The target was a YkgJ family cysteine cluster protein from Eubacteriales.

Target sequence: MDAAVSAAREKLKNVTPLKKDCGRVCGARCCRPLEGEETGMLLFPGEAEAYADREGWTVRRASQGDMVVCPGTCDREERPLSCRLFPLLPLIGNDGTIRVVTDLRARAVCPLARQGKSALDPAFIEAVREAGELLAQSEEQAMFLDVLEEEQEELRELRKKFRIQN

Starting nanobody (VHH), numbered sequentially along the chain: QVQLQESGGGLVQPGGSLRLSCAASGFTIRNDLMSWVRQAPGEGREWVSSIRVARDRPWYADSVKGRFTIARDNVKNTLYLLMDSLKSDDTAVYYCAKTSGYSLAFDYDYWGQGTQVTVSS

Here is the predicted structure of the unmutated complex.
């Protein structure tokens, strides 16, 4: 597994979006995507090998990179980085600092994503920011975060067009 | 029609420098993630560098970081790779590519025929 990914996963080992297990609050909706949508969570570069031969986990190629579908529950030690970050993303600003944003893809399945960062444990937000700093030390991981940021911008523009309230 | 044309390769001694060019037509590089990829004889393709052109934000493989510089000229719609401190390990055909989406395996929707760089002692 990529060293930057491993370090980022460790930073998020003991935090959750709420002080209690948010999976119990919403019924683990992020593990059970809505019918007709792309399922699973994106894997970071170098993560796919950890899941390719793991029983209960399915890795597949998607337009954004490799995706994993989990068995519906997992130990915290098994959680992919995207699941540990969810519903947030650490994005790299033009000045090189890490901005922690709500993942617009999460809004379809996670009530916390709809409420924004103010609803989340500040310790979780800080851990996501620190994980982002570790990822940014790797050129490959930093480039992956840029791809995610561009997809966030595309989603933001689509939301403006379909809502018209903007 | 999207087309990419690399040029500027050649034979150079170790420690030397080269500037590769990639002229793009059929699209505007400003809106894209543009990449340089190389392939040595008998080996797979190796990512070298990418730039998010609109943000002028570059990334480099560890093997070239500090020695290579990716750049662009929006007026000429051209991507550059400035290579310094060349080593024999840099010998390869260099391709420029328009990257669609994420894939660091570089889903090469559009790439050129390449330009040969040879670094010989």
């Amino acid at each position: 597994m990529d060293a930057a990914v491993s370090a980022a996963r460790e930073k998020l080992k003991n935090v959750t979006p709420l002080k209690k297990d948010c999976g119990r609050v919403c019924g683990a909706r992020c593990c059970r995507p809505l019918e007709g949508e792309e399922t699973g969570m994106l894997l970071f570069p170098g993560e796919a090998e950890a899941y390719a031969d793991r029983e209960g986990w399915t890795v597949r190629r998607a337009s954004q990179g490799d995706m994993v579908v989990c068995p519906g529950t997992c130990d915290r030690e098994e959680r992919p980085l995207s699941c540990r970050l969810f519903p947030l993303l650490p994005l790299i600003g033009n000045d090189g600092t890490i901005r922690v944003v709500t993942d617009l893809r999460a809004r379809a399945v996670c009530p916390l994503a709809r409420q924004g960062k103010s609803a989340l444990d500040p310790a979780f937000i800080e851990a996501v920011r620190e994980a982002g700093e570790l990822l940014a030390q790797s050129e490959e991981q930093a480039m992956f975060l840029d791809v995610l940021e561009e997809e966030q911008e595309e989603l933001r523009e689509l939301r403006k067009k379909f809502r018209i309230q903007n | 029609q999207v087309q990419l044309q690399e040029s500027g390769g050649g034979l150079v001694q170790p420690g030397g420098s080269l500037r590769l060019s990639c002229a793009a037509s059929g699209f505007t590089i400003r809106n894209d993630l543009m990449s340089w990829v190389r392939q040595a004889p008998g080996e797979g393709r190796e990512w070298v560098s990418s730039i998010r052109v609109a943000r002028d934000r570059p990334w480099y493989a560890d093997s070239v970081k500090g020695r290579f510089t990716i750049a662009r000229d929006n007026v000429k719609n051209t991507l550059y790779l400035l290579m310094d401190s060349l080593k024999s390990d840099d010998t390869a055909v260099y391709y420029c590519a328009k990257t669609s989406g994420y894939s660091l395996a570089f889903d090469y929707d559009y790439w050129g025929q390449g330009t040969q760089v040879t670094v010989s002692s």

Every structure and effect described here was a computational prediction, not a measurement.

## Step 1: p.Gly101Pro

The first mutation placed proline in the binder's CDR3 loop, where Gly101 had grazed target Ser63 and Val147. With p.Gly101Pro, predicted affinity fell far below that of the starting design, which remained the current lead. The variant could not be placed reliably on the target. Proline restricts the backbone, so the loop may have needed a shape or flexibility that glycine allowed.

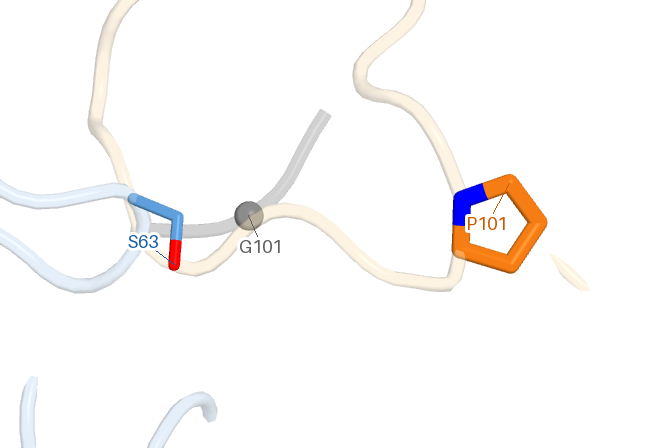
The p.Gly101Pro variant laid onto the earlier pose near target Ser63, with the old residue gray, the new one orange and the target blue. Throughout, dashed lines are the polar contacts of just the one model drawn; the text counts only contacts that most of the models share.

## Step 2: p.Ser50Arg/p.Phe106Leu

Both binder positions faced target Met143: Ser50 in CDR2 brushed it, and Phe106 in CDR3 rested against it. This variant was predicted to bind far more loosely than the current lead and was set aside. No dependable complex emerged. A long, charged arginine may have fitted poorly beside the nonpolar methionine, but its effect could not be separated from the loss of the phenyl ring.

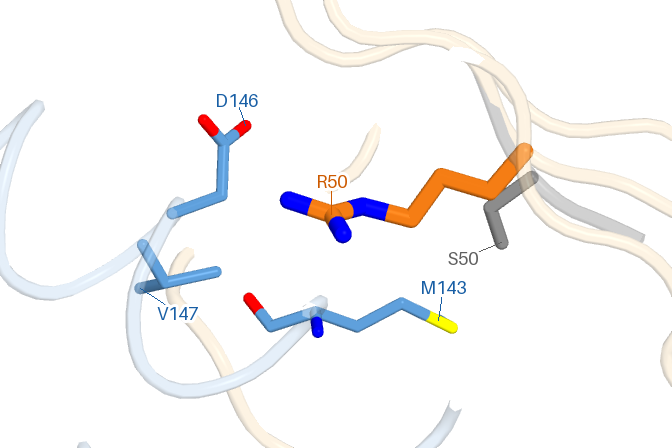
The p.Ser50Arg mutation with target Met143, Asp146 and Val147.

## Step 3: p.Trp59Met/p.Tyr102Glu

Binder Trp59 in CDR2 had covered the helical target residues Glu139, Ala142, Met143 and Asp146, while Tyr102 in CDR3 had met target Pro45, Gln64, Gly65, Phe144 and Val147. The calculation indicated that replacing both greatly diminished binding, and the pair was dropped. The new contacts were uncertain. Losing the broad indole ring, or bringing glutamate to an already acidic surface, could each have contributed.

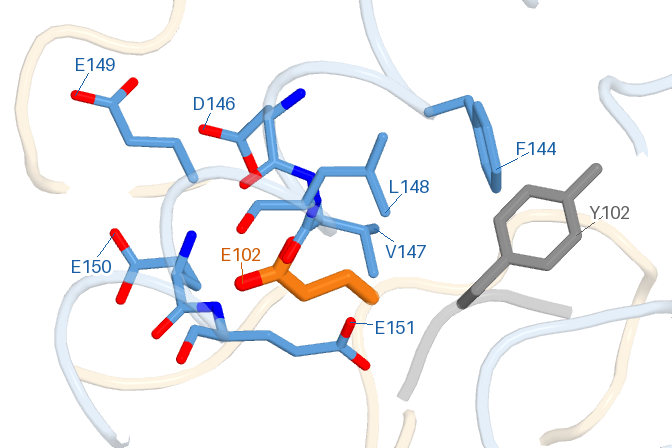
The p.Tyr102Glu mutation laid onto the earlier pose, near target Phe144, Val147, Glu150 and Glu151.

## Step 4: p.Arg52Thr/p.Phe106Asn

Binder Arg52 in CDR2 had lain against target Asp146 and Glu150, forming a salt bridge with the aspartate, and binder Phe106 had contacted target Met143. With both mutations engineered in, the nanobody was expected to be a looser partner, so neither was kept. Its position on the target was unresolved. The small polar replacements removed both a positive charge and a hydrophobic contact, and either loss might have mattered.

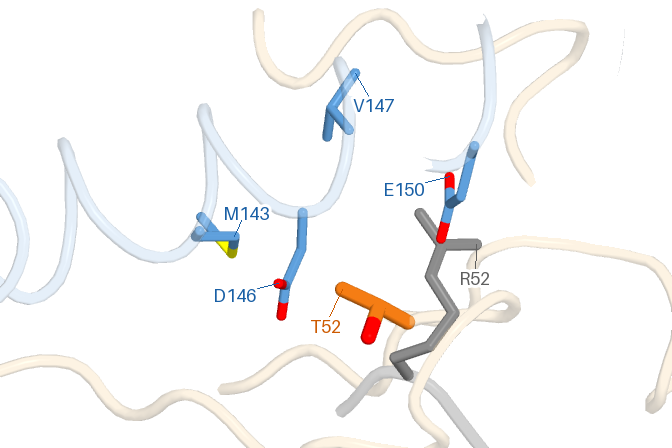
The p.Arg52Thr mutation with target Met143, Asp146, Val147 and Glu150.

## Step 5: p.Arg52Asn/p.Arg55Tyr

This step replaced two CDR2 arginines. Arg52 had paired with target Asp146, and Arg55 with target Asp146, Glu149 and Glu150. The computed verdict was strongly detrimental, and the current lead stood. No trustworthy pose was obtained, but neutral side chains cannot form salt bridges, so lost attraction to this acidic patch was a plausible cause.

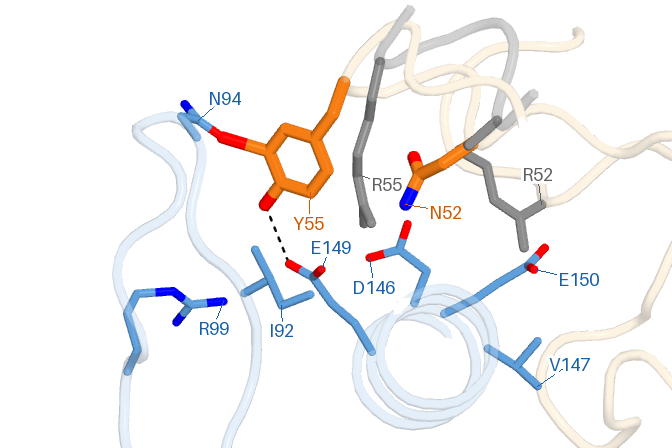
The p.Arg52Asn/p.Arg55Tyr pair with target residues including Asp146, Glu149 and Glu150.

## Step 6: p.Arg52Leu

Here binder Arg52, the neighbor of target Asp146 and Glu150, was changed alone. In the prediction, p.Arg52Leu appeared highly unfavorable to binding, and it was discarded. Although the new contacts could not be assigned, this single mutation showed that position 52 mattered in itself. Leucine offered hydrocarbon surface but lacked the charge and reach that probably suited the two carboxylates.

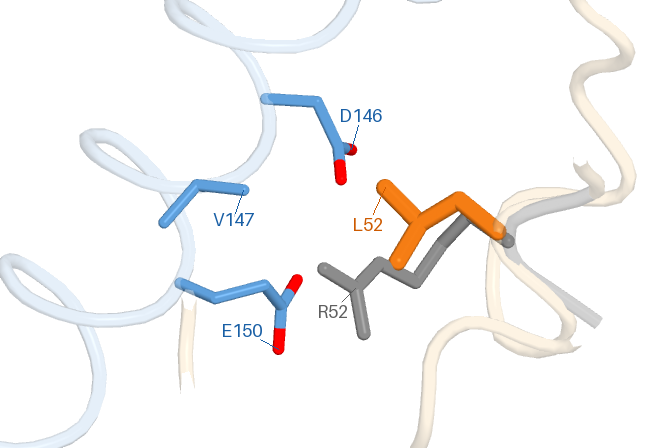
The p.Arg52Leu variant laid onto the earlier pose beside target Asp146, Val147 and Glu150.

## Step 7: p.Tyr102Thr

Threonine replaced binder Tyr102, which had nestled among target Pro45, Gln64, Gly65, Phe144 and Val147. When the binder carried p.Tyr102Thr, its predicted affinity held roughly steady, and the current lead kept tyrosine. Thr102 only skimmed target Ser63, Gln64, Val147, Glu151 and Glu154, while the backbone of binder Ala105 gained a hydrogen bond to target Arg61. That bond may have offset the lost packing, or the ring may have contributed less than its contacts suggested.

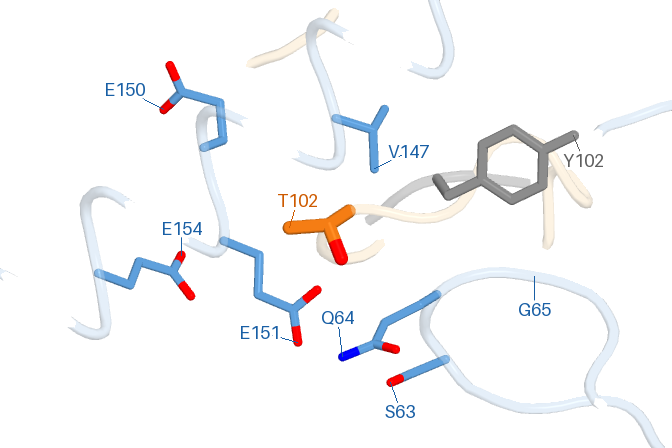
The p.Tyr102Thr mutation with target residues including Ser63, Gln64, Val147, Glu151 and Glu154.

## Step 8: p.Arg52Pro

Proline was next substituted for binder Arg52, the salt-bridge partner of target Asp146. The resulting nanobody was modelled as binding much more loosely and was not retained. It had no well-defined pose. Proline may have distorted CDR2, but every replacement tried here had removed the positive charge, which offered the simpler shared explanation.

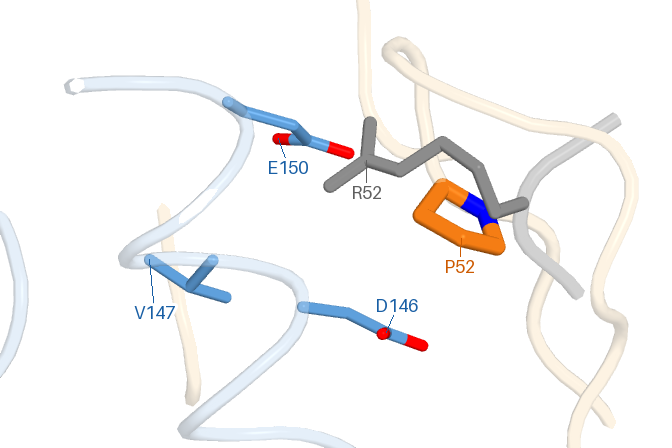
The p.Arg52Pro mutation with target Asp146, Val147 and Glu150.

## Step 9: p.Arg55Tyr/p.Tyr102Leu

Binder Arg55 had bridged to target Asp146, Glu149 and Glu150, and binder Tyr102 had occupied the patch around target Phe144 and Val147. The two mutations together were estimated to diminish binding, leaving the current lead unchanged. The bound arrangement was uncertain. Because position 102 had tolerated threonine, the lost arginine was the likelier cause, although leucine was never tested alone.

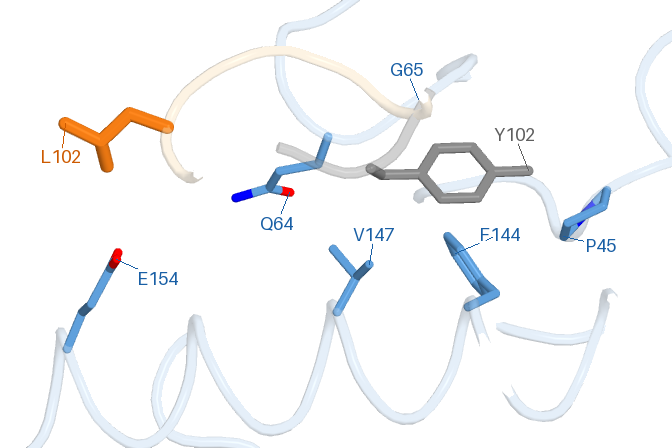
The p.Tyr102Leu mutation laid onto the earlier pose, near target Pro45, Gln64, Phe144 and Val147.

## Step 10: p.Leu104Tyr

Binder Leu104 in CDR3 had leaned on target Glu140 and Met143. With tyrosine in its place, the nanobody was predicted to be a tighter partner and became the current lead. Tyr104 packed against target Gln64 and Gly65, hydrogen-bonded to Glu140 and made a backbone-to-backbone hydrogen bond with Ser63. Binder Phe106 also gained contact with target Glu140. A ring tipped with a hydroxyl probably suited this partly polar site because it could both pack and hydrogen-bond, linking two segments of the target.

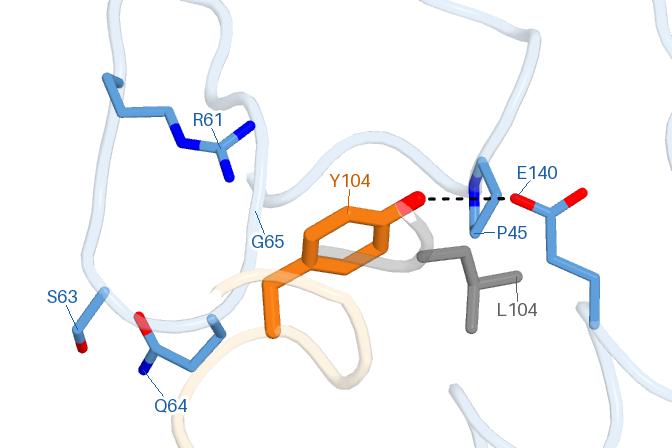
The p.Leu104Tyr mutation, with the old binder laid onto the new pose, near target Ser63, Gln64, Gly65 and Glu140.

## Step 11: p.Phe106Leu

Binder Phe106, now seated against target Glu140 and Met143, was changed to leucine alone. The prediction judged this detrimental, and phenylalanine stayed. Leu106 made no consistent contact with the target. In addition, binder Arg57 lost a salt bridge to target Glu149, and binder Tyr104 lost its packing against target Gly65. The larger ring seemed necessary to reach the helix and may have steadied other contacts.

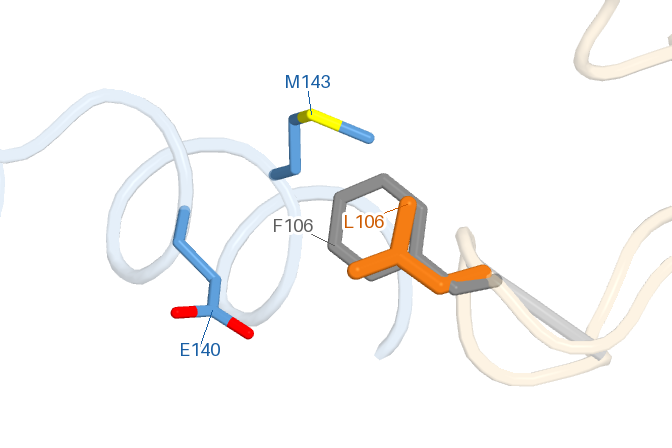
The p.Phe106Leu mutation with target Glu140 and Met143.

## Step 12: p.Arg57Asn

In the current lead, Arg57 of CDR2 hydrogen-bonded to the backbone of target Ile92 and formed salt bridges with target Asp146 and Glu149. Asparagine here appeared very unfavorable to predicted binding and was rejected. The variant gave no reliable complex. A short, neutral amide presumably could not span the target's strand and helix as arginine had.

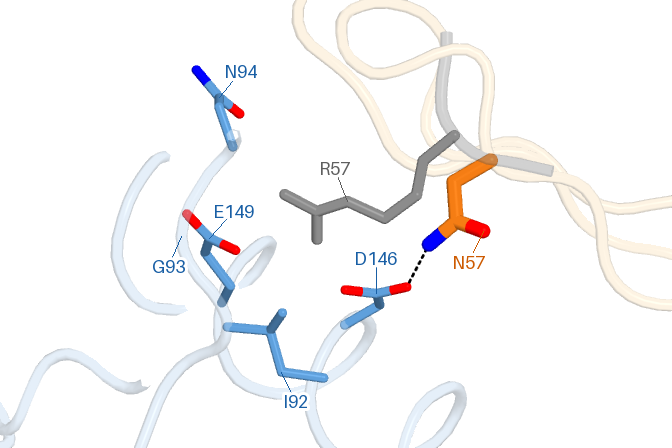
The p.Arg57Asn mutation with target Ile92, Gly93, Asn94, Asp146 and Glu149.

## Step 13: p.Tyr104Gly

This mutation removed the side chain of binder Tyr104, a residue that had engaged target Ser63, Gln64, Gly65 and Glu140. With glycine there, computed affinity fell, so tyrosine was retained. Gly104 merely brushed target Asp66, and the binder shifted. Its Tyr102 gained contacts with target Pro45, Gly65 and Phe144, but its Arg52 no longer packed against target Asp146, and its Arg57 lost its salt bridges. Tyr104 thus probably helped to position the whole nanobody.

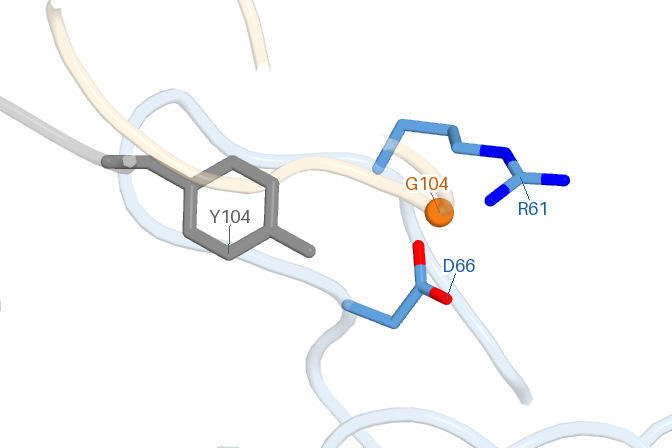
The p.Tyr104Gly mutation, with the old binder laid onto the new pose, near target Arg61 and Asp66.

## Step 14: p.Ala54Lys

Binder Ala54 in CDR2 had made no lasting contact with the target. The lysine variant was predicted to bind more tightly and became the current lead, with Tyr104 carried along. Lys54 formed salt bridges with target Glu150 and Glu153. Its long, positive side chain apparently reached carboxylates that alanine could not, extending the charge pairing along the helix.

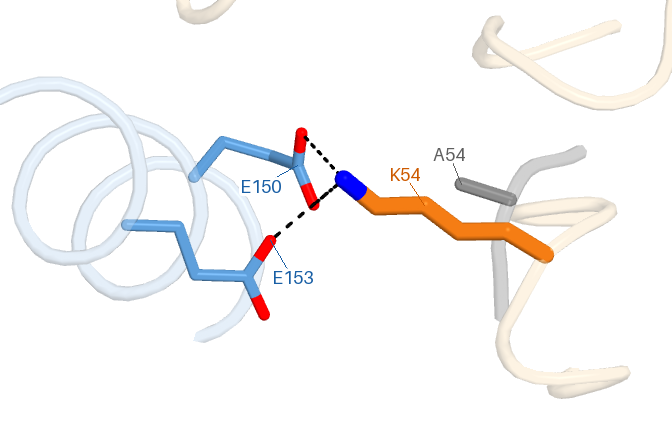
The p.Ala54Lys mutation with target Glu150 and Glu153.

## Step 15: p.Tyr102Thr

Threonine was tried again at binder position 102, where tyrosine now lay against target Gln64, Val147, Glu150, Glu151 and Glu154. The calculation estimated little change in binding, and the current lead was kept. Thr102 still packed against target Glu150 and Glu151. A similar outcome in two backgrounds suggested that the aromatic ring was dispensable despite its extensive contacts.

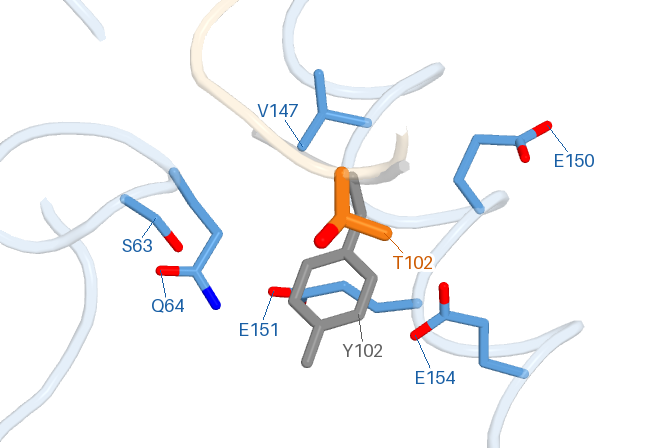
The p.Tyr102Thr mutation with target residues including Gln64, Val147, Glu150 and Glu151.

## Step 16: p.Pro58Thr/p.Ala105Pro

Binder Pro58 in CDR2 had lacked a stable target contact, whereas Ala105 in CDR3 had touched target Met143. Once both mutations were introduced, the nanobody was expected to be a tighter partner, and it became the current lead. Thr58 only grazed target Glu139, while Pro105 fitted against target Met143, Phe144 and Val147. Binder Ser50 and Tyr104 gained packing against target Met143 and Pro45, respectively, and the backbone of binder Tyr102 hydrogen-bonded to target Gln64. Binder Arg55 lost its salt bridge to target Asp146.

The new proline may have covered the hydrophobic patch more fully and stiffened CDR3, while threonine may have relaxed CDR2. Neither mutation was tested alone, so the gain belonged to the pair.

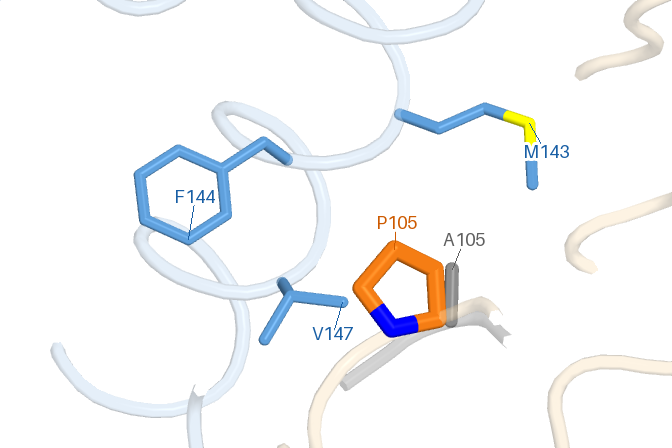
The p.Ala105Pro mutation with target Met143, Phe144 and Val147.

## Step 17: p.Trp59Ser

Serine replaced binder Trp59, which still lay across target Glu139, Ala142, Met143 and Asp146. The computed effect was severely detrimental, and tryptophan stayed. No convincing pose remained. Serine was probably too small to replace an indole that had covered successive turns of the helix, a reading also consistent with step 3.

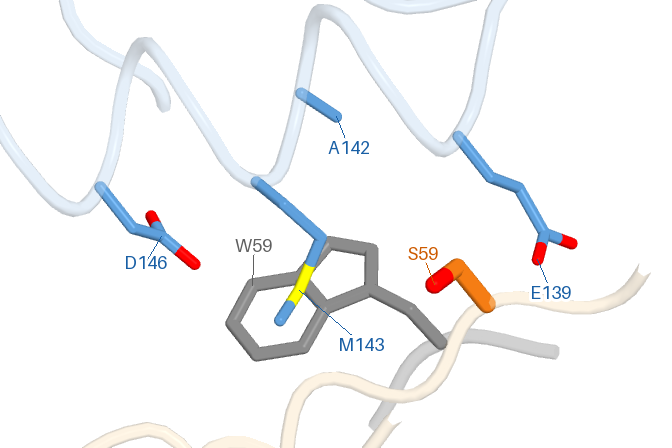
The p.Trp59Ser mutation with target Glu139, Ala142, Met143 and Asp146.

## The final design and the target's preferences

The best design overall carried p.Ala54Lys/p.Pro58Thr/p.Leu104Tyr/p.Ala105Pro. Its predicted binding was far better than that of the starting nanobody, and its interface was modelled with confidence.

Final sequence: QVQLQESGGGLVQPGGSLRLSCAASGFTIRNDLMSWVRQAPGEGREWVSSIRVKRDRTWYADSVKGRFTIARDNVKNTLYLLMDSLKSDDTAVYYCAKTSGYSYPFDYDYWGQGTQVTVSS

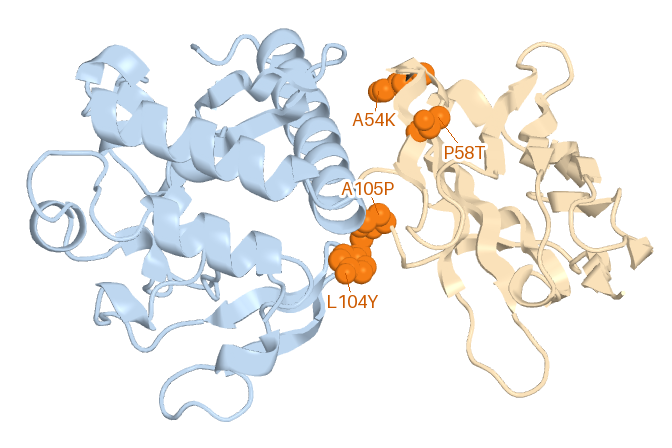
The whole final complex, with the target pale blue, the binder pale orange and the side chains that differ from the start as orange spheres.

The predictions favored long, positive side chains in CDR2, facing the target's acidic Asp146, Glu149 and Glu150. Single mutations supported binder Arg52, Lys54 and Arg57, whereas the evidence for Arg55 came only from paired changes. Further salt bridges, from binder Lys65 to target Glu139 and from binder Asp107 to target Arg61, were present but untested.

Around target Met143, the predictions favored large aromatic rings at binder positions 59 and 106, tryptophan and phenylalanine respectively. Binder Pro105, introduced together with Thr58, extended the nonpolar contact to target Phe144 and Val147. At binder position 104, tyrosine was preferred to leucine or glycine, and in the final complex it lay against target Pro45, Gln64, Gly65 and Phe144. Binder position 102 was more permissive, accepting tyrosine or threonine about equally.

The changes to avoid in the binder, according to the predictions, were neutral replacements for Arg52 or Arg57, smaller side chains at positions 59, 104 and 106, and proline in place of Gly101.